# Nanobody variants against a DinB-like domain-containing protein

This site on a DinB-like domain-containing protein poses a problem of mixed chemistry. Hydrophobic side chains lie among lysines and glutamates on a helical surface, beside a loop rich in polar groups. A binder has to cover the greasy parts without stranding charges or hydrogen-bonding partners. All structures and binding effects here are computed predictions, not experimental results.

Target: MLDIVNEIRKAFNGDAWHGNHVMQTLNNVQPENAFKHFSQNAHSIAEIALHLTSWTEEVSSRLSGNLAVEPEMGDWPAVSEKSPQAWEKIIFNFKIANEELIRLCENIKPNQWNDATKDERNDLGTGVTNAELLNGLIQHHAYHSGQIAILSKF

Starting nanobody: QWQLVESGGGLVQAGGSLRLSCTASGFTFGSYDLGWYRQTAGNEREWVAWIGILGATIYADSVKGRFTISRDNAKNTVYLQMNSLKPEDTAVYYCAAMYWNKDTGDWEDYWGQGTPVTVSS

The predicted pose of the binder on its target:
């Protein structure tokens, strides 16, 4: 049986099957590069990191039984300060969000992982299961970690 | 108007223990991530420990196993239990709260005034 809580920990800061976990990828970013836009329509690394935090917090809210909505921080939070200290704070907040998610997930009973989330976007008022939601976030972490790794080389 | 007030600092011998407290007034801790930082003269503040809204904790490597952060939302208080203290733990310790301000689209940091801790050999 796949341990989905262990899978999010692997993606976040553990031994990910695909290579570097997200924390390692973020820590490899040079602070002066974190805020660069490498094309007019591409997000910066900092914006991607805030996006990851924002959706990690929304997933935590949905796993807590709340209705699926747009994240409190917004889909793509703006970058207000562009300094090495701001970059350290962005990384730190991502770390806190993931540790909170994992703590929440450790309290979900095995039989609750197949329960549907609350989602008014369909007529039944139900979304994907808790397991499907967390698996989606695992994929989201890996997807954006790849983007960050590529952007950090320019 | 709100404040964070630290207490519990002082002089202690190496190997000893102290418990720091930080109490908020003018707001409630329940919606905030809380933490402790420390600062030595001429250096930037360094984080020591954080506790999330749901109780997840993270620690700097230098204090893991020796320090414990906890929160009591009913008392609007965050604690730092410091055991097995070393002279290198000597610093001014600051309580912090971090809040996402959805009106401005930014994190706001709130700081106490600090409480000094001295660990003698």
């Amino acid at each position: 049986m796949l341990d989905i809580v262990n899978e999010i920990r692997k993606a976040f800061n553990g031994d990910a099957w695909h290579g570097n976990h997200v924390m390692q990828t973020l820590n490899n970013v040079q602070p002066e590069n974190a805020f660069k836009h490498f094309s007019q329509n591409a997000h910066s690394i900092a914006e991607i990191a805030l996006h990851l935090t924002s959706w990690t917090e929304e997933v935590s809210s949905r796993l807590s039984g709340n209705l699926a909505v747009e994240p409190e921080m917004g889909d793509w939070p703006a970058v207000s300060e562009k300094s090495p200290q701001a970059w350290e704070k962005i990384i730190f907040n991502f770390k806190i969000a993931n540790e909170e998610l994992i703590r929440l997930c450790e309290n979900i009973k095995p039989n609750q992982w197949n329960d549907a989330t609350k989602d008014e976007r369909n007529d039944l008022g139900t979304g994907v299961t808790n397991a499907e939601l967390l698996n989606g976030l695992i994929q989201h972490h890996a997807y954006h970690s790849g983007q960050i790794a590529i952007l950090s080389k320019f | 108007q709100w404040q964070l007030v630290e207490s519990g600092g002082g002089l202690v011998q190496a190997g000893g223990s102290l418990r720091l407290s930080c109490t908020a007034s003018g707001f409630t801790f329940g919606s905030y991530d809380l933490g402790w930082y420390r600062q030595t003269a001429g250096n930037e503040r360094e984080w020591v420990a954080w506790i999330g809204i749901l109780g997840a904790t993270i620690y700097a490597d230098s204090v893991k196993g020796r320090f414990t952060i906890s929160r009591d939302n009913a008392k609007n208080t965050v604690y730092l239990q410091m055991n097995s203290l070393k002279p290198e733990d000597t610093a001014v310790y600051y309580c912090a709260a971090m809040y996402w301000n959805k009106d401005t689209g930014d994190w706001e940091d709130y700081w106490g005034q600090g409480t000094p801790v001295t660990v003698s050999s």

Each design is made from the template, the best sequence so far. Changes are always in the nanobody, and the residues they contact are the target's.

Design 1. Leu54Asp and Ile58Arg alter CDR2, where Leu54 rests against target Glu100 and hydrogen-bonds through its backbone to Glu100 and Arg103, while Ile58 lies on Lys95 and Ile96. The design ranks far below the template. No reliable pose emerges. Aspartate near Glu100 and arginine near Lys95 could each be repelled.

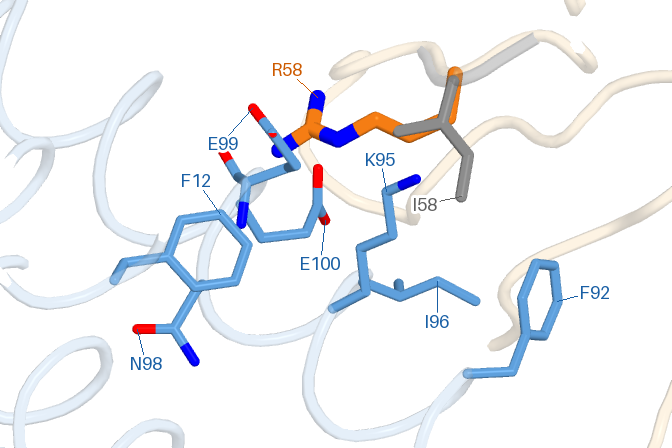
Ile58Arg overlaid on the template's pose near target Phe92, Lys95 and Ile96, with the old side chain gray, the new one orange and target residues blue. Each close-up shows one of several predicted models, with close polar atoms joined by dashes; some don't hold up in repeat predictions, and the text doesn't count them.

Design 2. Gly52Gln and Ile58Thr replace a CDR2 glycine that grazes target Glu100 and the isoleucine covering Lys95 and Ile96. Predicted affinity is much lower, and the nanobody cannot be placed with confidence. Glutamine may not fit, or threonine may offer the helix too little hydrophobic surface.

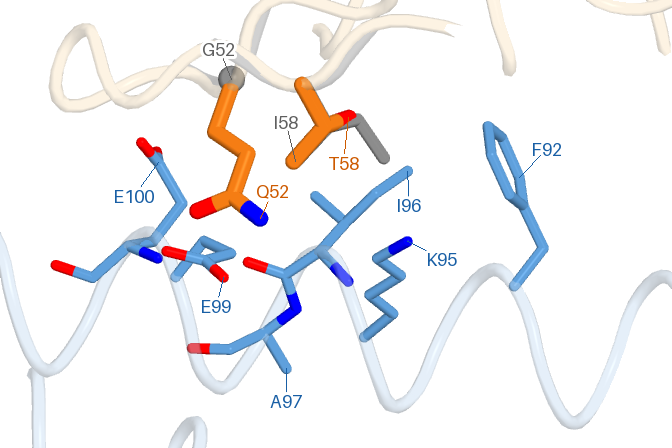
Gly52Gln and Ile58Thr overlaid on the template's pose, with target Lys95, Ile96 and Glu100.

Design 3. Trp50Tyr changes the CDR2 ring lying over target Phe92 and Ile96, and Leu54Met changes the residue against Glu100. The pair scores below the template. Tyr50 keeps Phe92 but loses Ile96, while Met54 keeps its Glu100 contacts but loses the backbone bond to Arg103. Either loss could account for the drop.

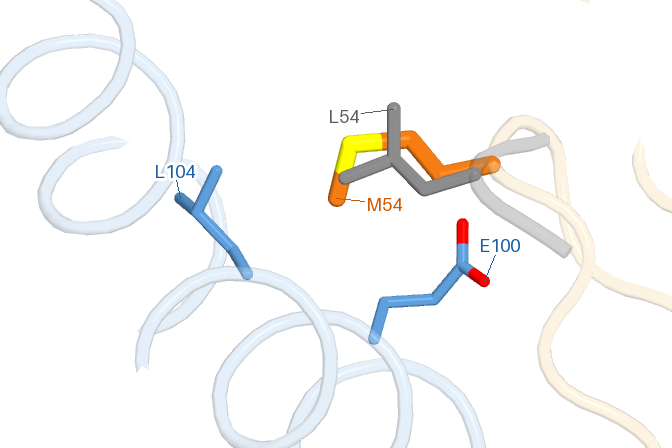
Leu54Met with target Glu100 and Leu104.

Design 4. Asp106Gly removes a CDR3 side chain that hydrogen-bonds to target Ser80. The ranking is essentially unchanged, and the template stays. Glycine only brushes Ser80, so the aspartate's bond seems to be worth little, as is common where water competes.

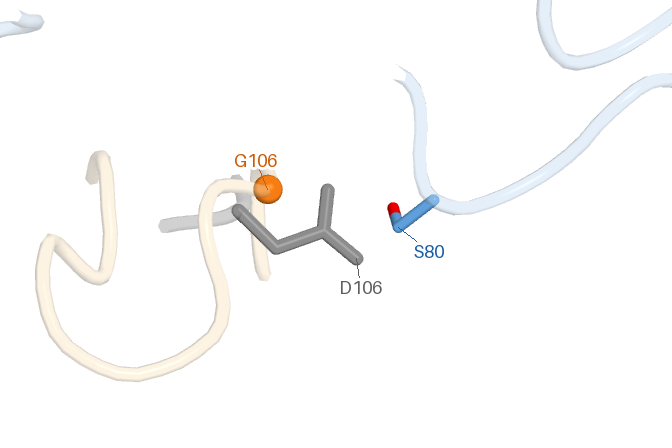
Asp106Gly beside target Ser80.

Design 5. Thr57Ser alters a CDR2 residue with no steady contact, and Trp100Ile replaces a CDR3 ring resting on target Met73 and Pro77. This design ranks higher and becomes the template. Ile100 meets target Leu50, and Ser57 just reaches Ile96. Elsewhere, nanobody Gly55 gains a backbone bond to Arg103, and Lys102 takes over from Trp107 against Met73. Nanobody Met98 leaves Lys89, and Asp33 no longer sits close to the like charge of Glu100. The benefit may come from this general resettling, and neither change can be credited alone.

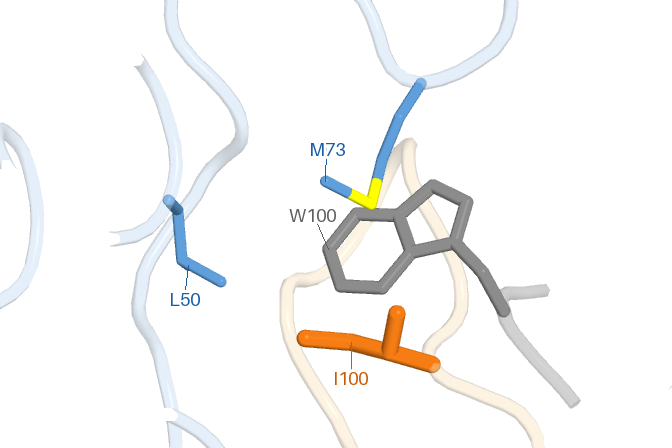
Trp100Ile with target Leu50 and Met73, the old binder overlaid on the new pose.

Design 6. Asp103Trp and Trp107Asn both fall in CDR3, where Asp103 skims target Ala78 and Trp107 lies across Ala86, Lys89 and Asn93. The result scores far below the template, with no dependable pose. Losing the broad indole against the helix is a plausible cause, though the new bulk at 103 may also interfere.

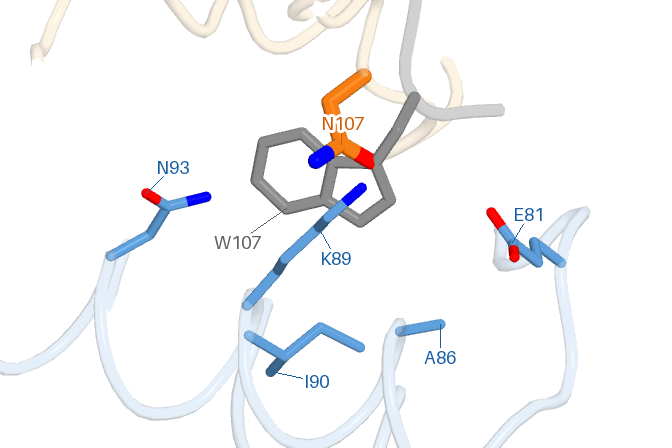
Trp107Asn with target Glu81, Ala86, Lys89, Ile90 and Asn93.

Design 7. Ala56Val enlarges a CDR2 residue that sits against target Glu99 and Glu100, its backbone bonded to the latter. On its own, this change lowers predicted affinity sharply. The pose is uncertain, but a branched side chain probably cannot fit while the backbone stays within bonding distance of Glu100.

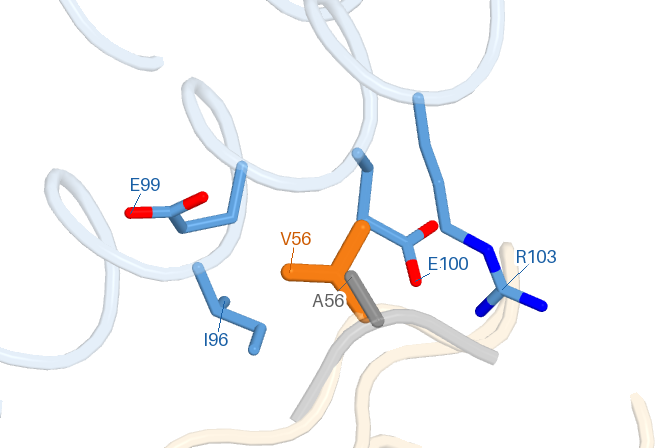
Ala56Val overlaid on the template's pose, with target Ile96, Glu99, Glu100 and Arg103.

Design 8. Lys102Met and Asp109Gln neutralize two CDR3 charges. Lys102 touches target Met73 and hydrogen-bonds to the Glu72 backbone, while Asp109 forms a salt bridge with Lys89. The design ranks much lower and yields no trustworthy structure. Methionine cannot donate that hydrogen bond and glutamine cannot form an ion pair, so either might be responsible.

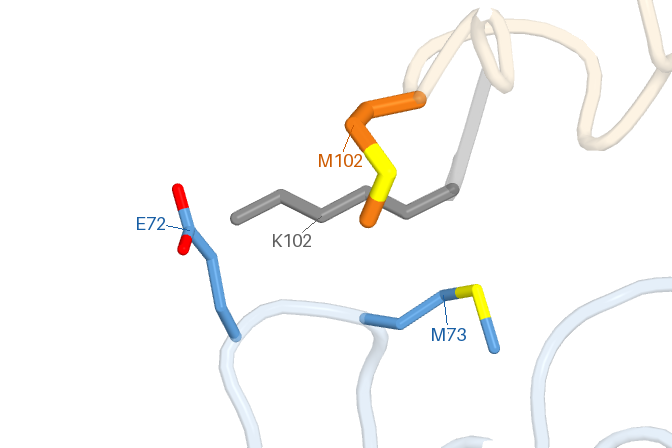
Lys102Met overlaid on the template's pose beside target Glu72 and Met73.

Design 9. Asp106Tyr puts an aromatic ring in place of the CDR3 aspartate bonded to target Ser80. It scores above the template and is carried forward. Tyr106 lies against Ser80 and Glu81, and new backbone-to-backbone bonds join nanobody Lys102 to Ala78 and nanobody Gly105 to Ser80 and Glu81. Since glycine here makes no real difference, the gain probably owes more to the ring helping the two loops pair than to removal of the charge.

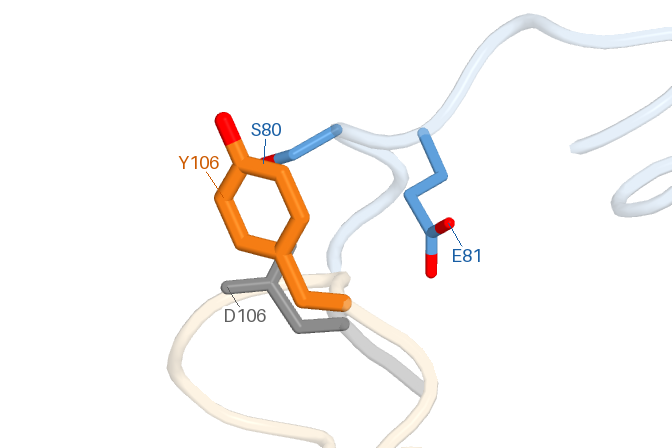
Asp106Tyr with target Ser80 and Glu81.

Design 10. Gly55Trp in CDR2 and Thr104Met in CDR3 replace residues that bond through their backbones, Gly55 to target Glu100 and Arg103, and Thr104 to Ser80. Predicted affinity falls far below the template's, and no binding mode is clear. An indole seems hard to accommodate where the loop hugs the helix, although the methionine may contribute.

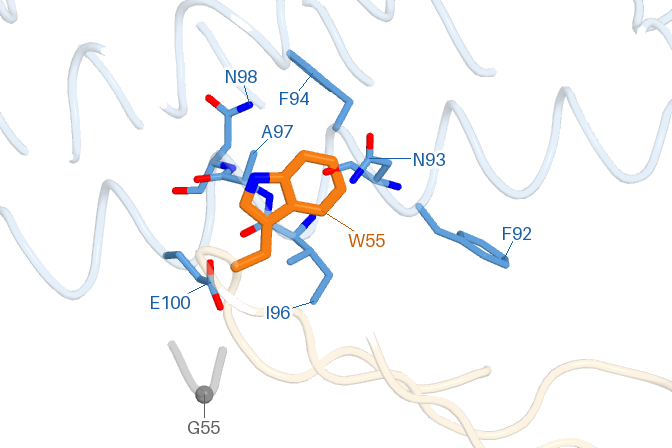
Gly55Trp overlaid on the template's pose near target Asn93, Ile96, Ala97 and Glu100.

Design 11. Tyr99Arg and Ile100Trp change neighbors in CDR3. Tyr99 has no steady contact, and Ile100 by now only grazes target Met73. The design ranks higher, making it the new template. Arg99 also lacks a steady partner, but Trp100 nestles against Leu50, Val79 and Ile90 and hydrogen-bonds to the Ala78 backbone. Nanobody Lys102 adds contact with Pro77, and Trp107 bonds to the backbone of Ala86. The restored tryptophan thus has different partners than at the start, perhaps because the loops now pair. That seating may explain the gain, though Arg99 could help indirectly.

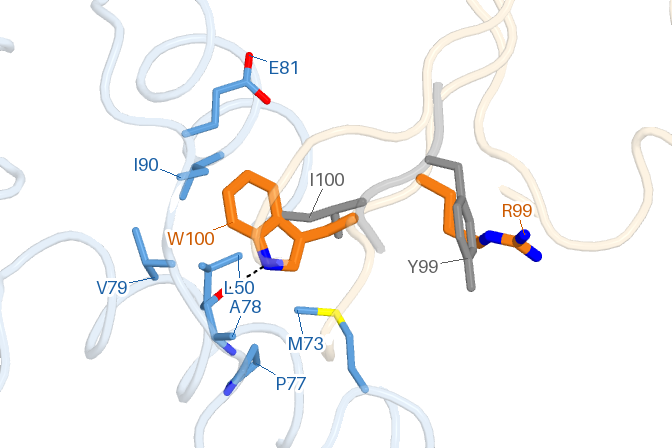
Tyr99Arg and Ile100Trp with target Leu50, Met73, Ala78, Val79 and Ile90.

Design 12. Lys102Ser shortens a CDR3 side chain running along target Glu72, Met73 and Pro77, and Trp107Gln replaces the ring spanning Glu81, Ala86, Lys89, Ile90 and Asn93. Together they score far below the template. Ser102 retains most of the loop contacts. Gln107 keeps the backbone bond to Glu81, touches Lys89 and bonds to Asn93, but gives up Ala86 and Ile90. Nanobody Trp50 also loses Lys89 and Asn93. Poorer coverage of the helix is the likeliest cost, despite a little new contact elsewhere.

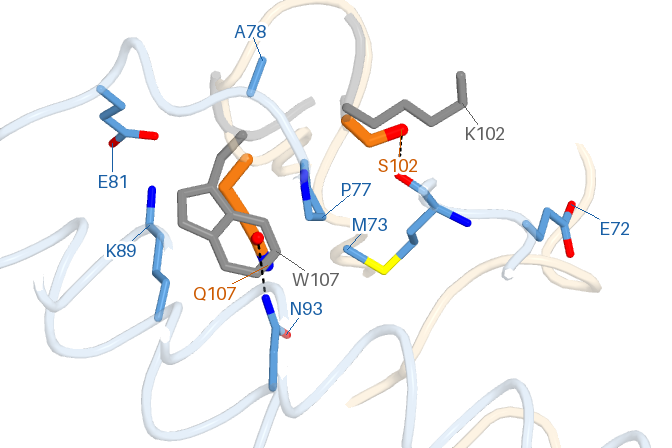
Lys102Ser and Trp107Gln with target Met73, Pro77, Glu81, Lys89 and Asn93.

Design 13. Leu54Gly strips the CDR2 side chain beside target Glu100, and Trp107Phe shrinks the CDR3 ring bridging Glu81 and the helix. Predicted affinity is far lower. The nanobody shifts, bringing Phe107 against target Tyr143. Gly54 has no steady contact, and its neighbors Ile53 and Gly55 lose their bonds to Glu100. A more flexible CDR2 or a ring lacking the indole's size and NH could have loosened the original fit.

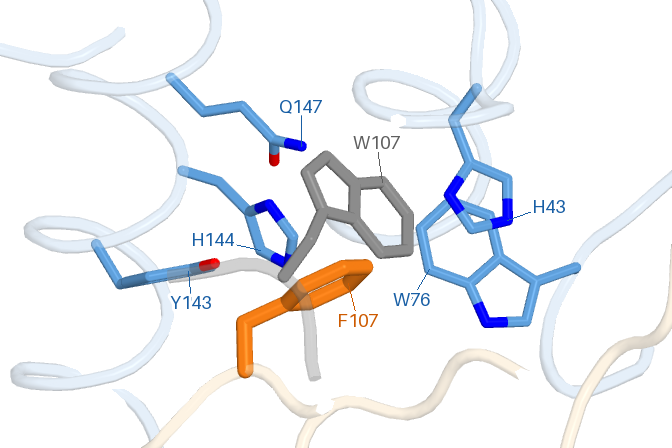
Trp107Phe near target Trp76, Tyr143 and His144, the old binder overlaid on the new pose.

Design 14. Gly55Asp and Trp107Lys put charges at the glycine bonded to target Glu100 and Arg103 and at the ring covering Lys89 and Ile90. This design ranks far lower. It adopts a different pose, with Asp55 only glancing off Glu88 and Lys107 off Asn13. In the template's pose each would face a like charge, which may explain the move.

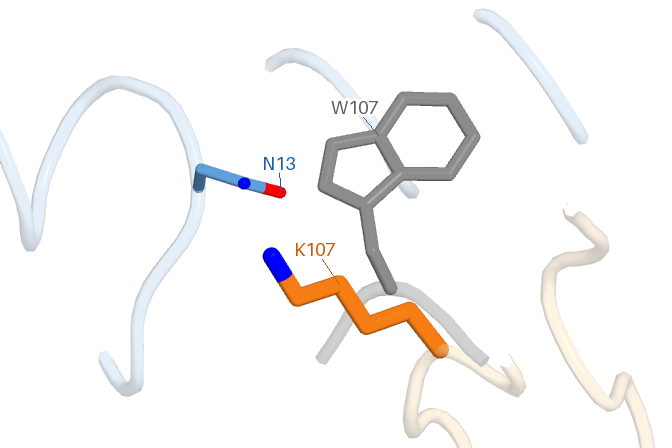
Trp107Lys near target Asn13, the old binder overlaid on the new pose.

Design 15. Trp100Phe and Lys102Asp change the CDR3 ring seated against target Leu50, Val79 and Ile90 and the lysine alongside Glu72, Met73 and Pro77. The pair scores far below the template, leaving the pose unresolved. Phenylalanine cannot make the indole's bond to Ala78, and aspartate may be repelled by Glu72, but the two effects cannot be separated.

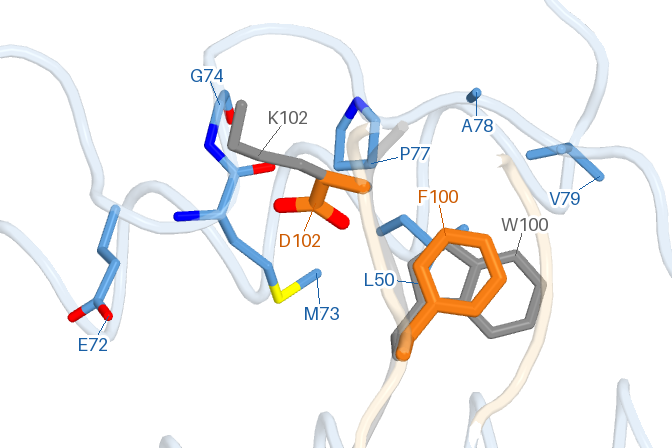
Trp100Phe and Lys102Asp overlaid on the template's pose, with target Leu50, Glu72, Met73, Ala78 and Val79.

Design 11 is the best overall. It differs from the start by Thr57Ser, Tyr99Arg and Asp106Tyr, ranks far above it, and has a confidently predicted interface.

Final nanobody: QWQLVESGGGLVQAGGSLRLSCTASGFTFGSYDLGWYRQTAGNEREWVAWIGILGASIYADSVKGRFTISRDNAKNTVYLQMNSLKPEDTAVYYCAAMRWNKDTGYWEDYWGQGTPVTVSS

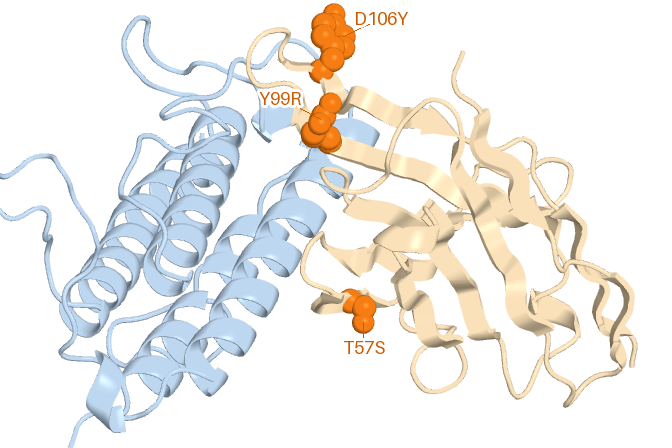
The final complex, with the target pale blue, the nanobody pale orange and side chains that differ from the start as orange spheres.

The predictions favor a binder that holds both the helix and the adjoining loop. On the helix, nanobody Trp47, Trp50 and Ile58 supply hydrophobic cover around target Phe92 and Ile96. The backbone of nanobody residues 53 to 56 gathers around target Glu100, an arrangement that appears to need a small side chain at 56 and probably glycine at 55.

In CDR3, the favored set is tyrosine at 106 against target Ser80 and Glu81, tryptophan at 107 across the helix, and tryptophan at 100 when it can reach Leu50, Val79 and Ile90. Nanobody Lys102 and Asp109 complement target Glu72 and Lys89. The evidence is most direct for positions 56 and 106, which are changed singly. The paired changes argue against crowding CDR2, shrinking the rings at 50 and 107, and placing like charges beside target Glu72, Lys89, Lys95 or Glu100.